# Shaping an antibody Fv against a BrnT family toxin

The target is a bacterial BrnT family toxin: MRYDFEWDPVKAKQNLRKHTISFQRAATIFRDPYMVSIFDEEHDETEERWVTIGIDEHHILLVVSHTFRQYSETTCTIRIISARKATTRERKQYEEGNS

The starting Fv, numbered sequentially along each chain: VH: EVQLVQSGAEVKKPGSSVKVSCKASGGTLSTYPLSWVRQAPGQGLEWMGVILPINGNTNYAQKFQGRVTITADESTSTAYMELSSLRSEDTAVYYCARHKGNTRALAYWGQGTLVTVSS VL: NFMLTQPHSVSESPGKTVTISCTRSSGDIGSSYVQWYQQRPGSAPTTVIYEDNKRPSGVPDRFSGSIDSSSNSASLTISGLKTEDEADYYCQSYDYSLLSMVFGGGTKLTVL

Every structure and outcome here comes from computer prediction, with nothing measured in a lab.

## 1. VH N102→T / VH T103→S

This mutant is predicted to bind far more tightly than the starting Fv and becomes the incumbent. The start cannot be placed reliably on the toxin, but now CDR-H3 settles against the target's C-terminal tail. VH T102 pairs backbone to backbone with target N98 and makes a further hydrogen bond to that residue's main chain. VH S103 only grazes target Y34 and E95 through G97.

Threonine's branched side chain favors an extended backbone, which may suit this pairing, though either replacement could be responsible for the gain.

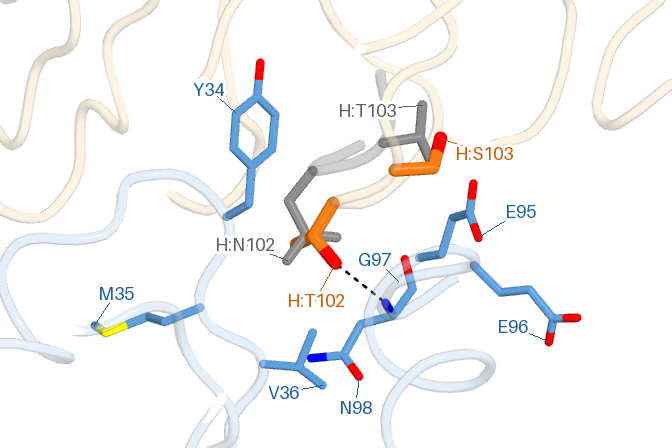
VH N102→T / VH T103→S near target Y34 and E95 through N98, with old side chains gray, new ones orange and target residues blue. Dashes in these pictures mark polar contacts in a single prediction; the text follows the consensus of the predictions, so the two can differ.

## 2. VH L52→I / VL Y96→F

The pair ranks far lower than the incumbent. VH L52, in CDR-H2, rests against target P33, while VL Y96, in CDR-L3, brushes target H59, Y94 and E95. With both replaced, the Fv has no dependable position. Moving a branch point and removing a hydroxyl look like mild changes, but the incumbent does not tolerate them together.

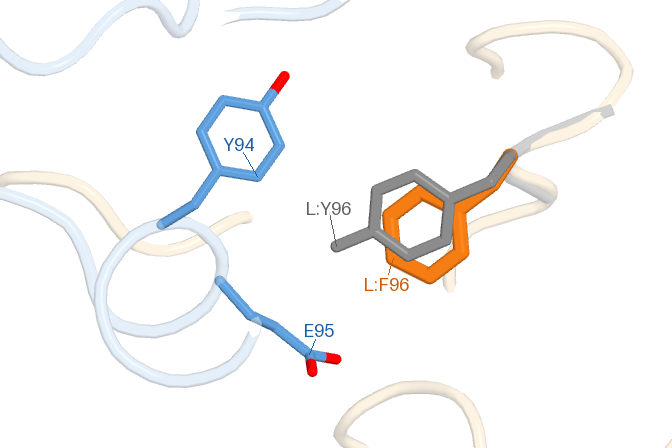
VL Y96→F overlaid on the incumbent's pose, beside target Y94 and E95.

## 3. VH I54→A / VH N55→F / VH T58→S

These CDR-H2 replacements are predicted to diminish binding sharply. In the incumbent, VH N55 lies against target Y3 and hydrogen bonds to it, while VH I54 and T58 skim target M1 and P33, respectively. Phenylalanine's side chain cannot form that bond, but the mutant yields no trustworthy complex, so the cause remains open.

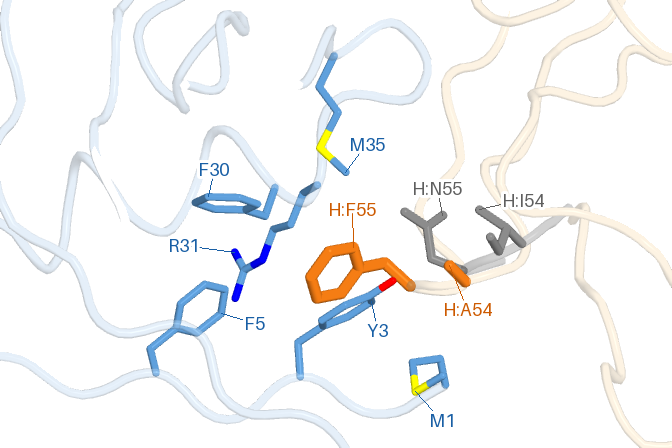
VH I54→A / VH N55→F with target M1, Y3, F5 and R31.

## 4. VL Y33→L / VL L99→V

This mutant comes out behind in the prediction. VL Y33, in CDR-L1, lies across target E95 and E96 and hydrogen bonds to the latter. Leucine gives up E96, stays against E95 and bonds to it through the backbone. In CDR-L3, VL L99 spans target I55 and H59, whereas the shorter valine reaches only H59.

Elsewhere, the VL G30 backbone gains a hydrogen bond to target K92, and VH N55 stops leaning on target Y3. Losing the hydrophobic contact with target I55 is one plausible cost.

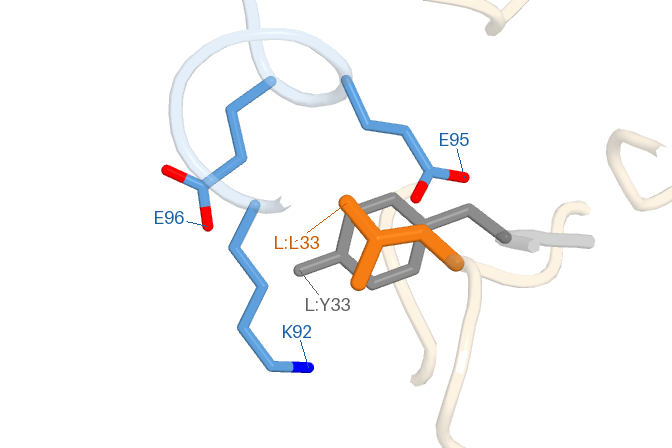
VL Y33→L beside target K92, E95 and E96.

## 5. VH Y32→S / VH S103→V

Predicted binding is much weaker. Both original residues make only glancing contact, VH Y32 with target S99 and VH S103 with target Y34 and E95 through G97, yet the mutant finds no convincing orientation. Such light contacts do not explain the loss, which might instead reflect altered loop shapes.

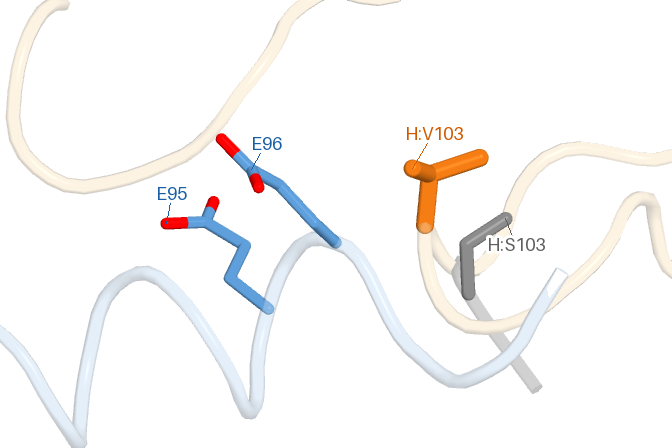
VH S103→V superimposed on the incumbent's pose, near target E95 and E96.

## 6. VH P33→R / VH R104→G

This combination falls far behind in the prediction. VH P33 in CDR-H1 and VH R104 in CDR-H3 both press on target Y34, and the arginine also lies against target Y94 and hydrogen bonds to it. The mutant's placement is uncertain. Swapping a compact ring for a long charged chain, while deleting the other side chain, could dismantle the seat for target Y34.

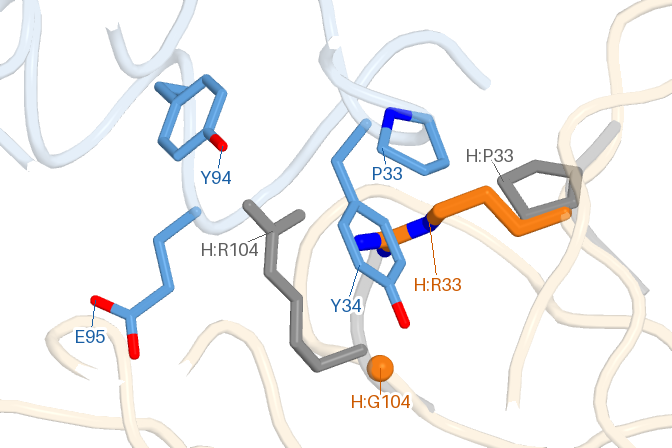
VH P33→R / VH R104→G overlaid on the incumbent's pose, with target P33, Y34, Y94 and E95.

## 7. VH L52→R / VL L99→Q

The mutant is predicted to bind far worse. The leucines cover target P33 (from VH) and target I55 and H59 (from VL), and without them no clear binding mode emerges. Charged and polar groups are costly to bury against nonpolar surfaces, so either replacement could be a poor match.

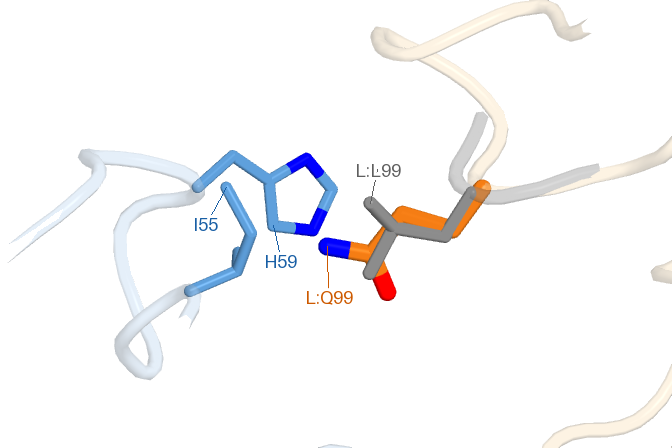
VL L99→Q laid over the incumbent's pose, next to target I55 and H59.

## 8. VH N55→D / VL Y33→D

With these aspartates, the Fv ranks much lower. The incumbent hydrogen bonds to target Y3 through VH N55 and to target E96 through VL Y33, while the mutant has no reliable arrangement. Repulsion is a reasonable suspect, since VL D33 would bring a negative charge close to target E95 and E96.

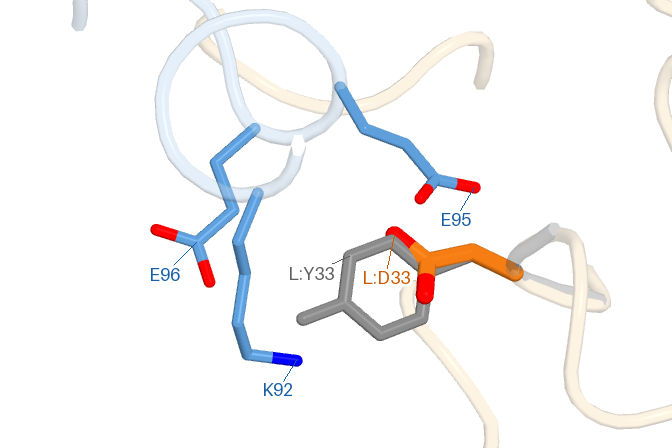
VL Y33→D placed on the incumbent's pose, with target K92, E95 and E96.

## 9. VH R104→G / VL S31→K

Predicted binding drops steeply. VL S31 sits at the edge of target E95, where a lysine might offer a salt bridge, but the mutant gives no credible complex in which to see one. Glycine removes the side chain that meets target Y34 and Y94. Both mutants carrying VH G104 fare badly, which implicates it without isolating it.

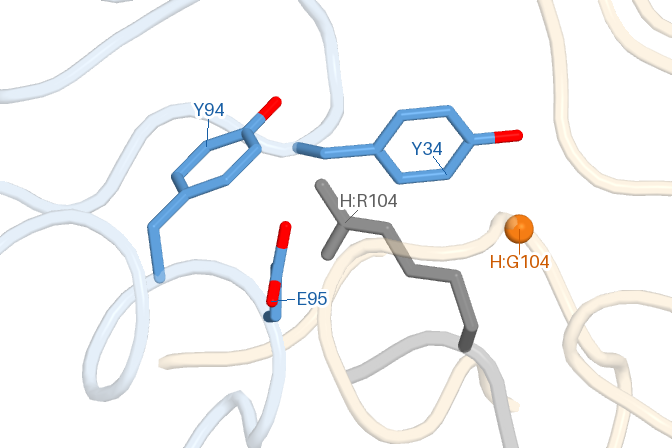
VH R104→G beside target Y34, Y94 and E95.

## 10. VH S30→N / VH T102→Y

This pair is predicted to bind much more weakly. VH S30 has no lasting contact with the toxin, whereas VH T102 holds the backbone of target N98. The mutant's position is unresolved. A bulky tyrosine may prevent that close approach, although an indirect effect of VH N30 is also possible.

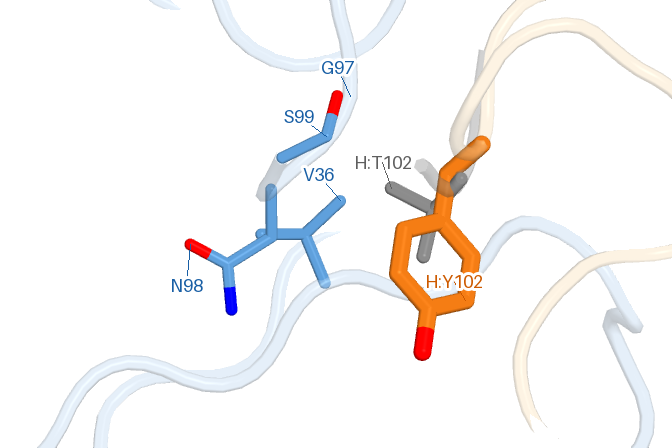
VH T102→Y with target V36, G97, N98 and S99.

## 11. VH R104→W / VL Y96→R

The prediction puts this mutant far behind. It changes both VH R104, which engages target Y34 and Y94, and VL Y96, which lightly meets target H59, Y94 and E95, and no well-defined complex remains. Tryptophan's rigid rings may not fit where a flexible arginine does, but the VL replacement could matter as much.

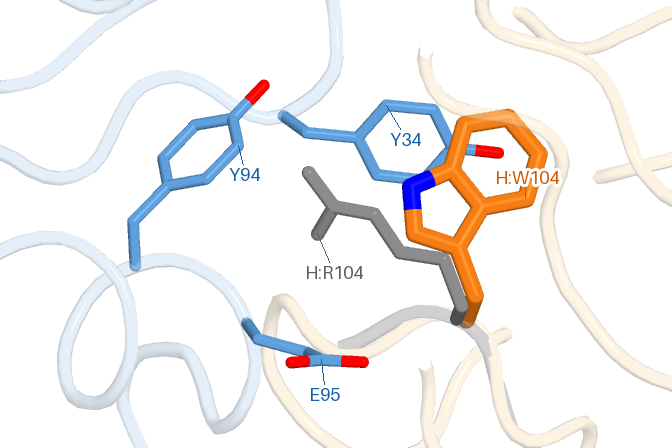
VH R104→W overlaid on the incumbent's pose, among target Y34, Y94 and E95.

## 12. VH L52→M / VL Y33→L

Together these are predicted to boost binding, and both pass into the new incumbent. VH M52 rests on target P33, as leucine did. VL L33 keeps contact with target E95 but loses tyrosine's packing and hydrogen bond with target E96. VH N55 also stops resting on target Y3.

The contacts do not explain the gain, though flexible methionine may fit the proline better. Because VL Y33→L also appears in mutant 4, the opposite outcomes point to its partners: VH M52 helps, VL V99 hurts, or both.

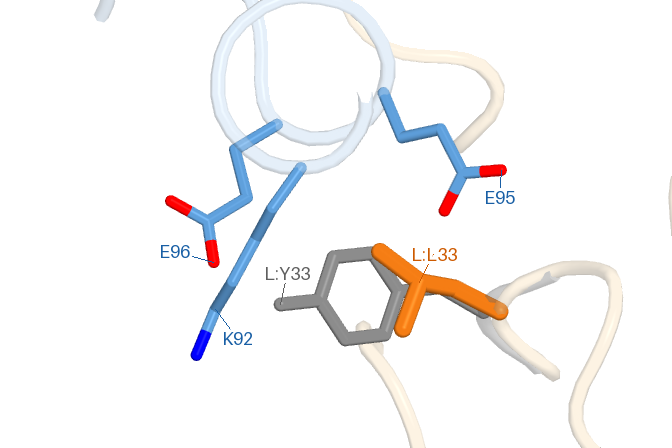
VL Y33→L alongside target K92, E95 and E96.

## 13. VH T31→N / VH N59→W

This mutant ranks higher and takes over as the incumbent. VH position 31 makes no consistent contact before or after. In CDR-H2, VH N59 meets only target P33, while tryptophan spreads across target D32, P33, Y34 and I55. A broad aromatic face suits this largely nonpolar patch, making the tryptophan the likelier contributor.

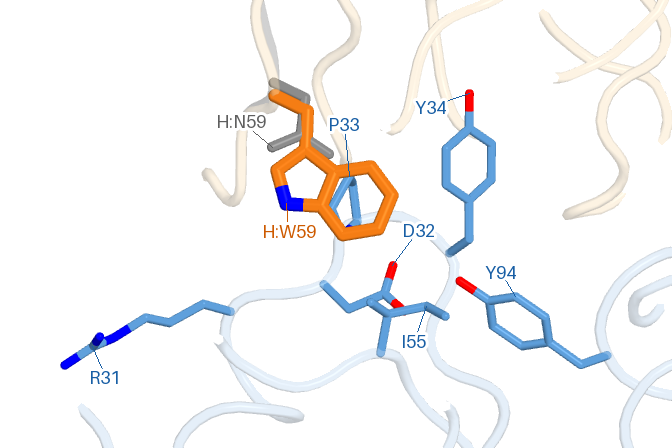
VH N59→W with target D32, P33, Y34 and I55.

## 14. VH M52→L / VL L99→I

The Fv is predicted to bind far worse with this pair. VH position 52 still meets target P33, and VL position 99 still meets target I55 and H59, so the contacts offer no explanation. Exact shape may matter: the result is consistent with a preference for methionine at the first site, or against side chains that branch near the backbone at the second.

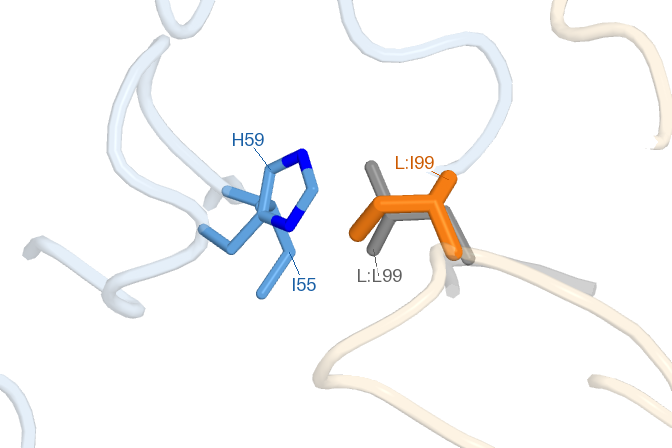
VL L99→I next to target I55 and H59.

## 15. VH I54→F / VH R104→M

This mutant ranks far below the incumbent. VH I54 has no stable contact, while phenylalanine reaches target M1. VH M104 stays against target Y34 and Y94 and adds packing and a backbone pairing with target E95, but loses arginine's hydrogen bond to Y94.

Elsewhere, VH N57 bonds to the target R31 backbone, VL S32 bonds to target E95, and VL E51 moves against target E96. Extra contacts evidently do not guarantee a gain. Losing a positive charge near the target's glutamates may outweigh them.

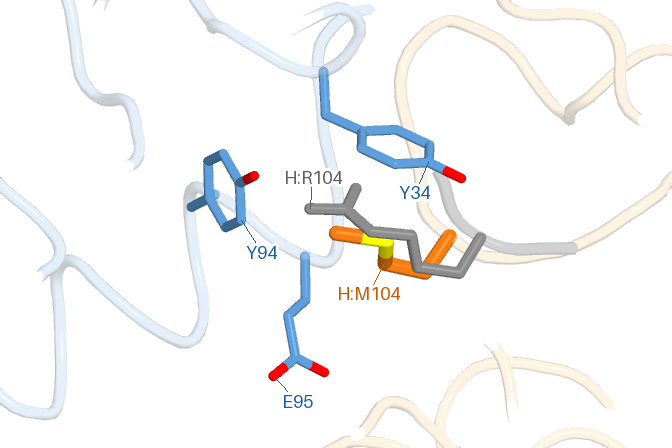
VH R104→M among target Y34, Y94 and E95.

## 16. VL S32→T / VL E51→D

Predicted binding is about unchanged, and the incumbent stays. Before and after, VL position 32 only grazes target E95, and VL position 51 does the same with target E96. Keeping a hydroxyl and a negative charge at these peripheral sites probably gives the toxin much the same surface.

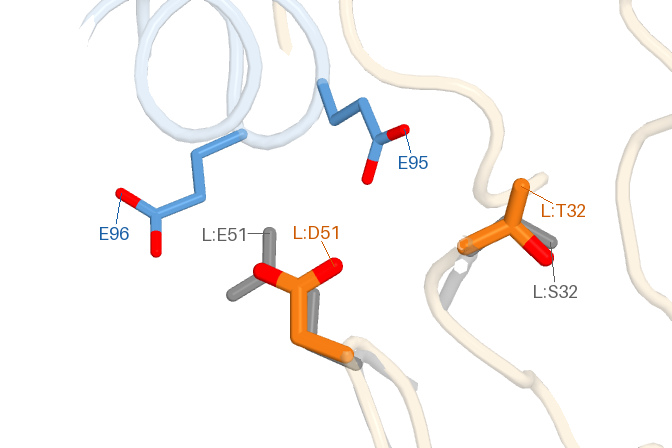
VL S32→T / VL E51→D near target E95 and E96.

## 17. VH I54→V / VL Y94→F / VL M101→L

This mutant comes out ahead in the prediction, and all its replacements are kept. VH V54 brushes target M1, where isoleucine had no steady partner. VL Y94 lies against target Y34, but phenylalanine settles on target I55, a natural match for a ring without a hydroxyl. VL position 101 remains in faint contact with target Y34.

Nearby, VH R104 trades its hydrogen bond to the target Y94 side chain for bonds to the backbone of target Y94 and E95, and VL Y96 gains contact with target R91. The benefit may come from this general resettling, and no single replacement can claim it.

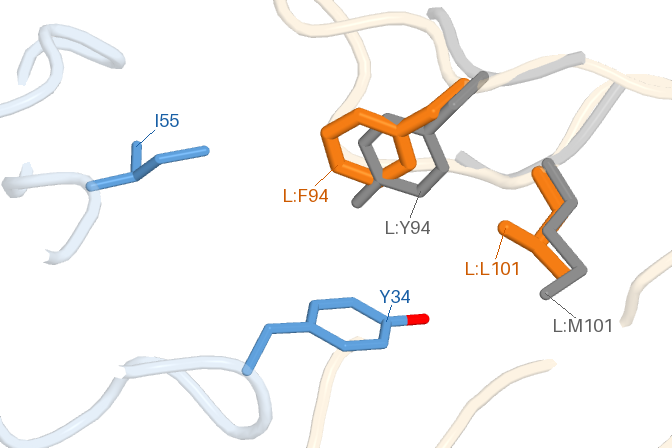
VL Y94→F / VL M101→L with target Y34 and I55.

## The resulting design

Mutant 17 is the best overall and ranks far higher than the start. It carries VH T31→N / L52→M / I54→V / N59→W / N102→T / T103→S and VL Y33→L / Y94→F / M101→L.

Its sequence: VH: EVQLVQSGAEVKKPGSSVKVSCKASGGTLSNYPLSWVRQAPGQGLEWMGVIMPVNGNTWYAQKFQGRVTITADESTSTAYMELSSLRSEDTAVYYCARHKGTSRALAYWGQGTLVTVSS VL: NFMLTQPHSVSESPGKTVTISCTRSSGDIGSSLVQWYQQRPGSAPTTVIYEDNKRPSGVPDRFSGSIDSSSNSASLTISGLKTEDEADYYCQSFDYSLLSLVFGGGTKLTVL

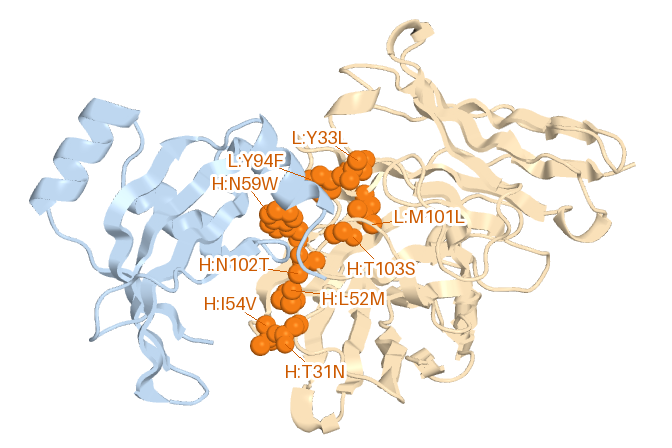
The final complex, with the target pale blue, the Fv pale orange and side chains that differ from the start as orange spheres.

## What this target wants from a binder

The predictions favor close nonpolar cover over target P33, Y34 and I55. Tryptophan at VH 59 spans the patch, supported by VH P33, V50, M52 and H99 and by VL F94. Leucine at VL 99 bridges target I55 and H59.

Around that patch, they favor hydrogen bonds involving the main chain. Threonine at VH 102 holds the backbone of target N98, asparagine at VH 57 that of target F30 and R31, and arginine at VH 104 that of target Y94 and E95. In return, the backbones of VL Y96 and S97 bond to target H59, and that of VL L33 to target E95. Tyrosine at VL 96 also lies along target R91, Y94 and E95, hydrogen bonding to the glutamate.

Because replacements always come in groups, the warnings for individual sites are inferences. The predictions argue against replacing VH R104 or VL Y96, putting a bulky ring at VH 102, and adding negative charge near target E95 and E96, where VL E51 already sits close. They also disfavor polar side chains at VH 52 and VL 99, and even hydrophobic ones there that branch next to the backbone.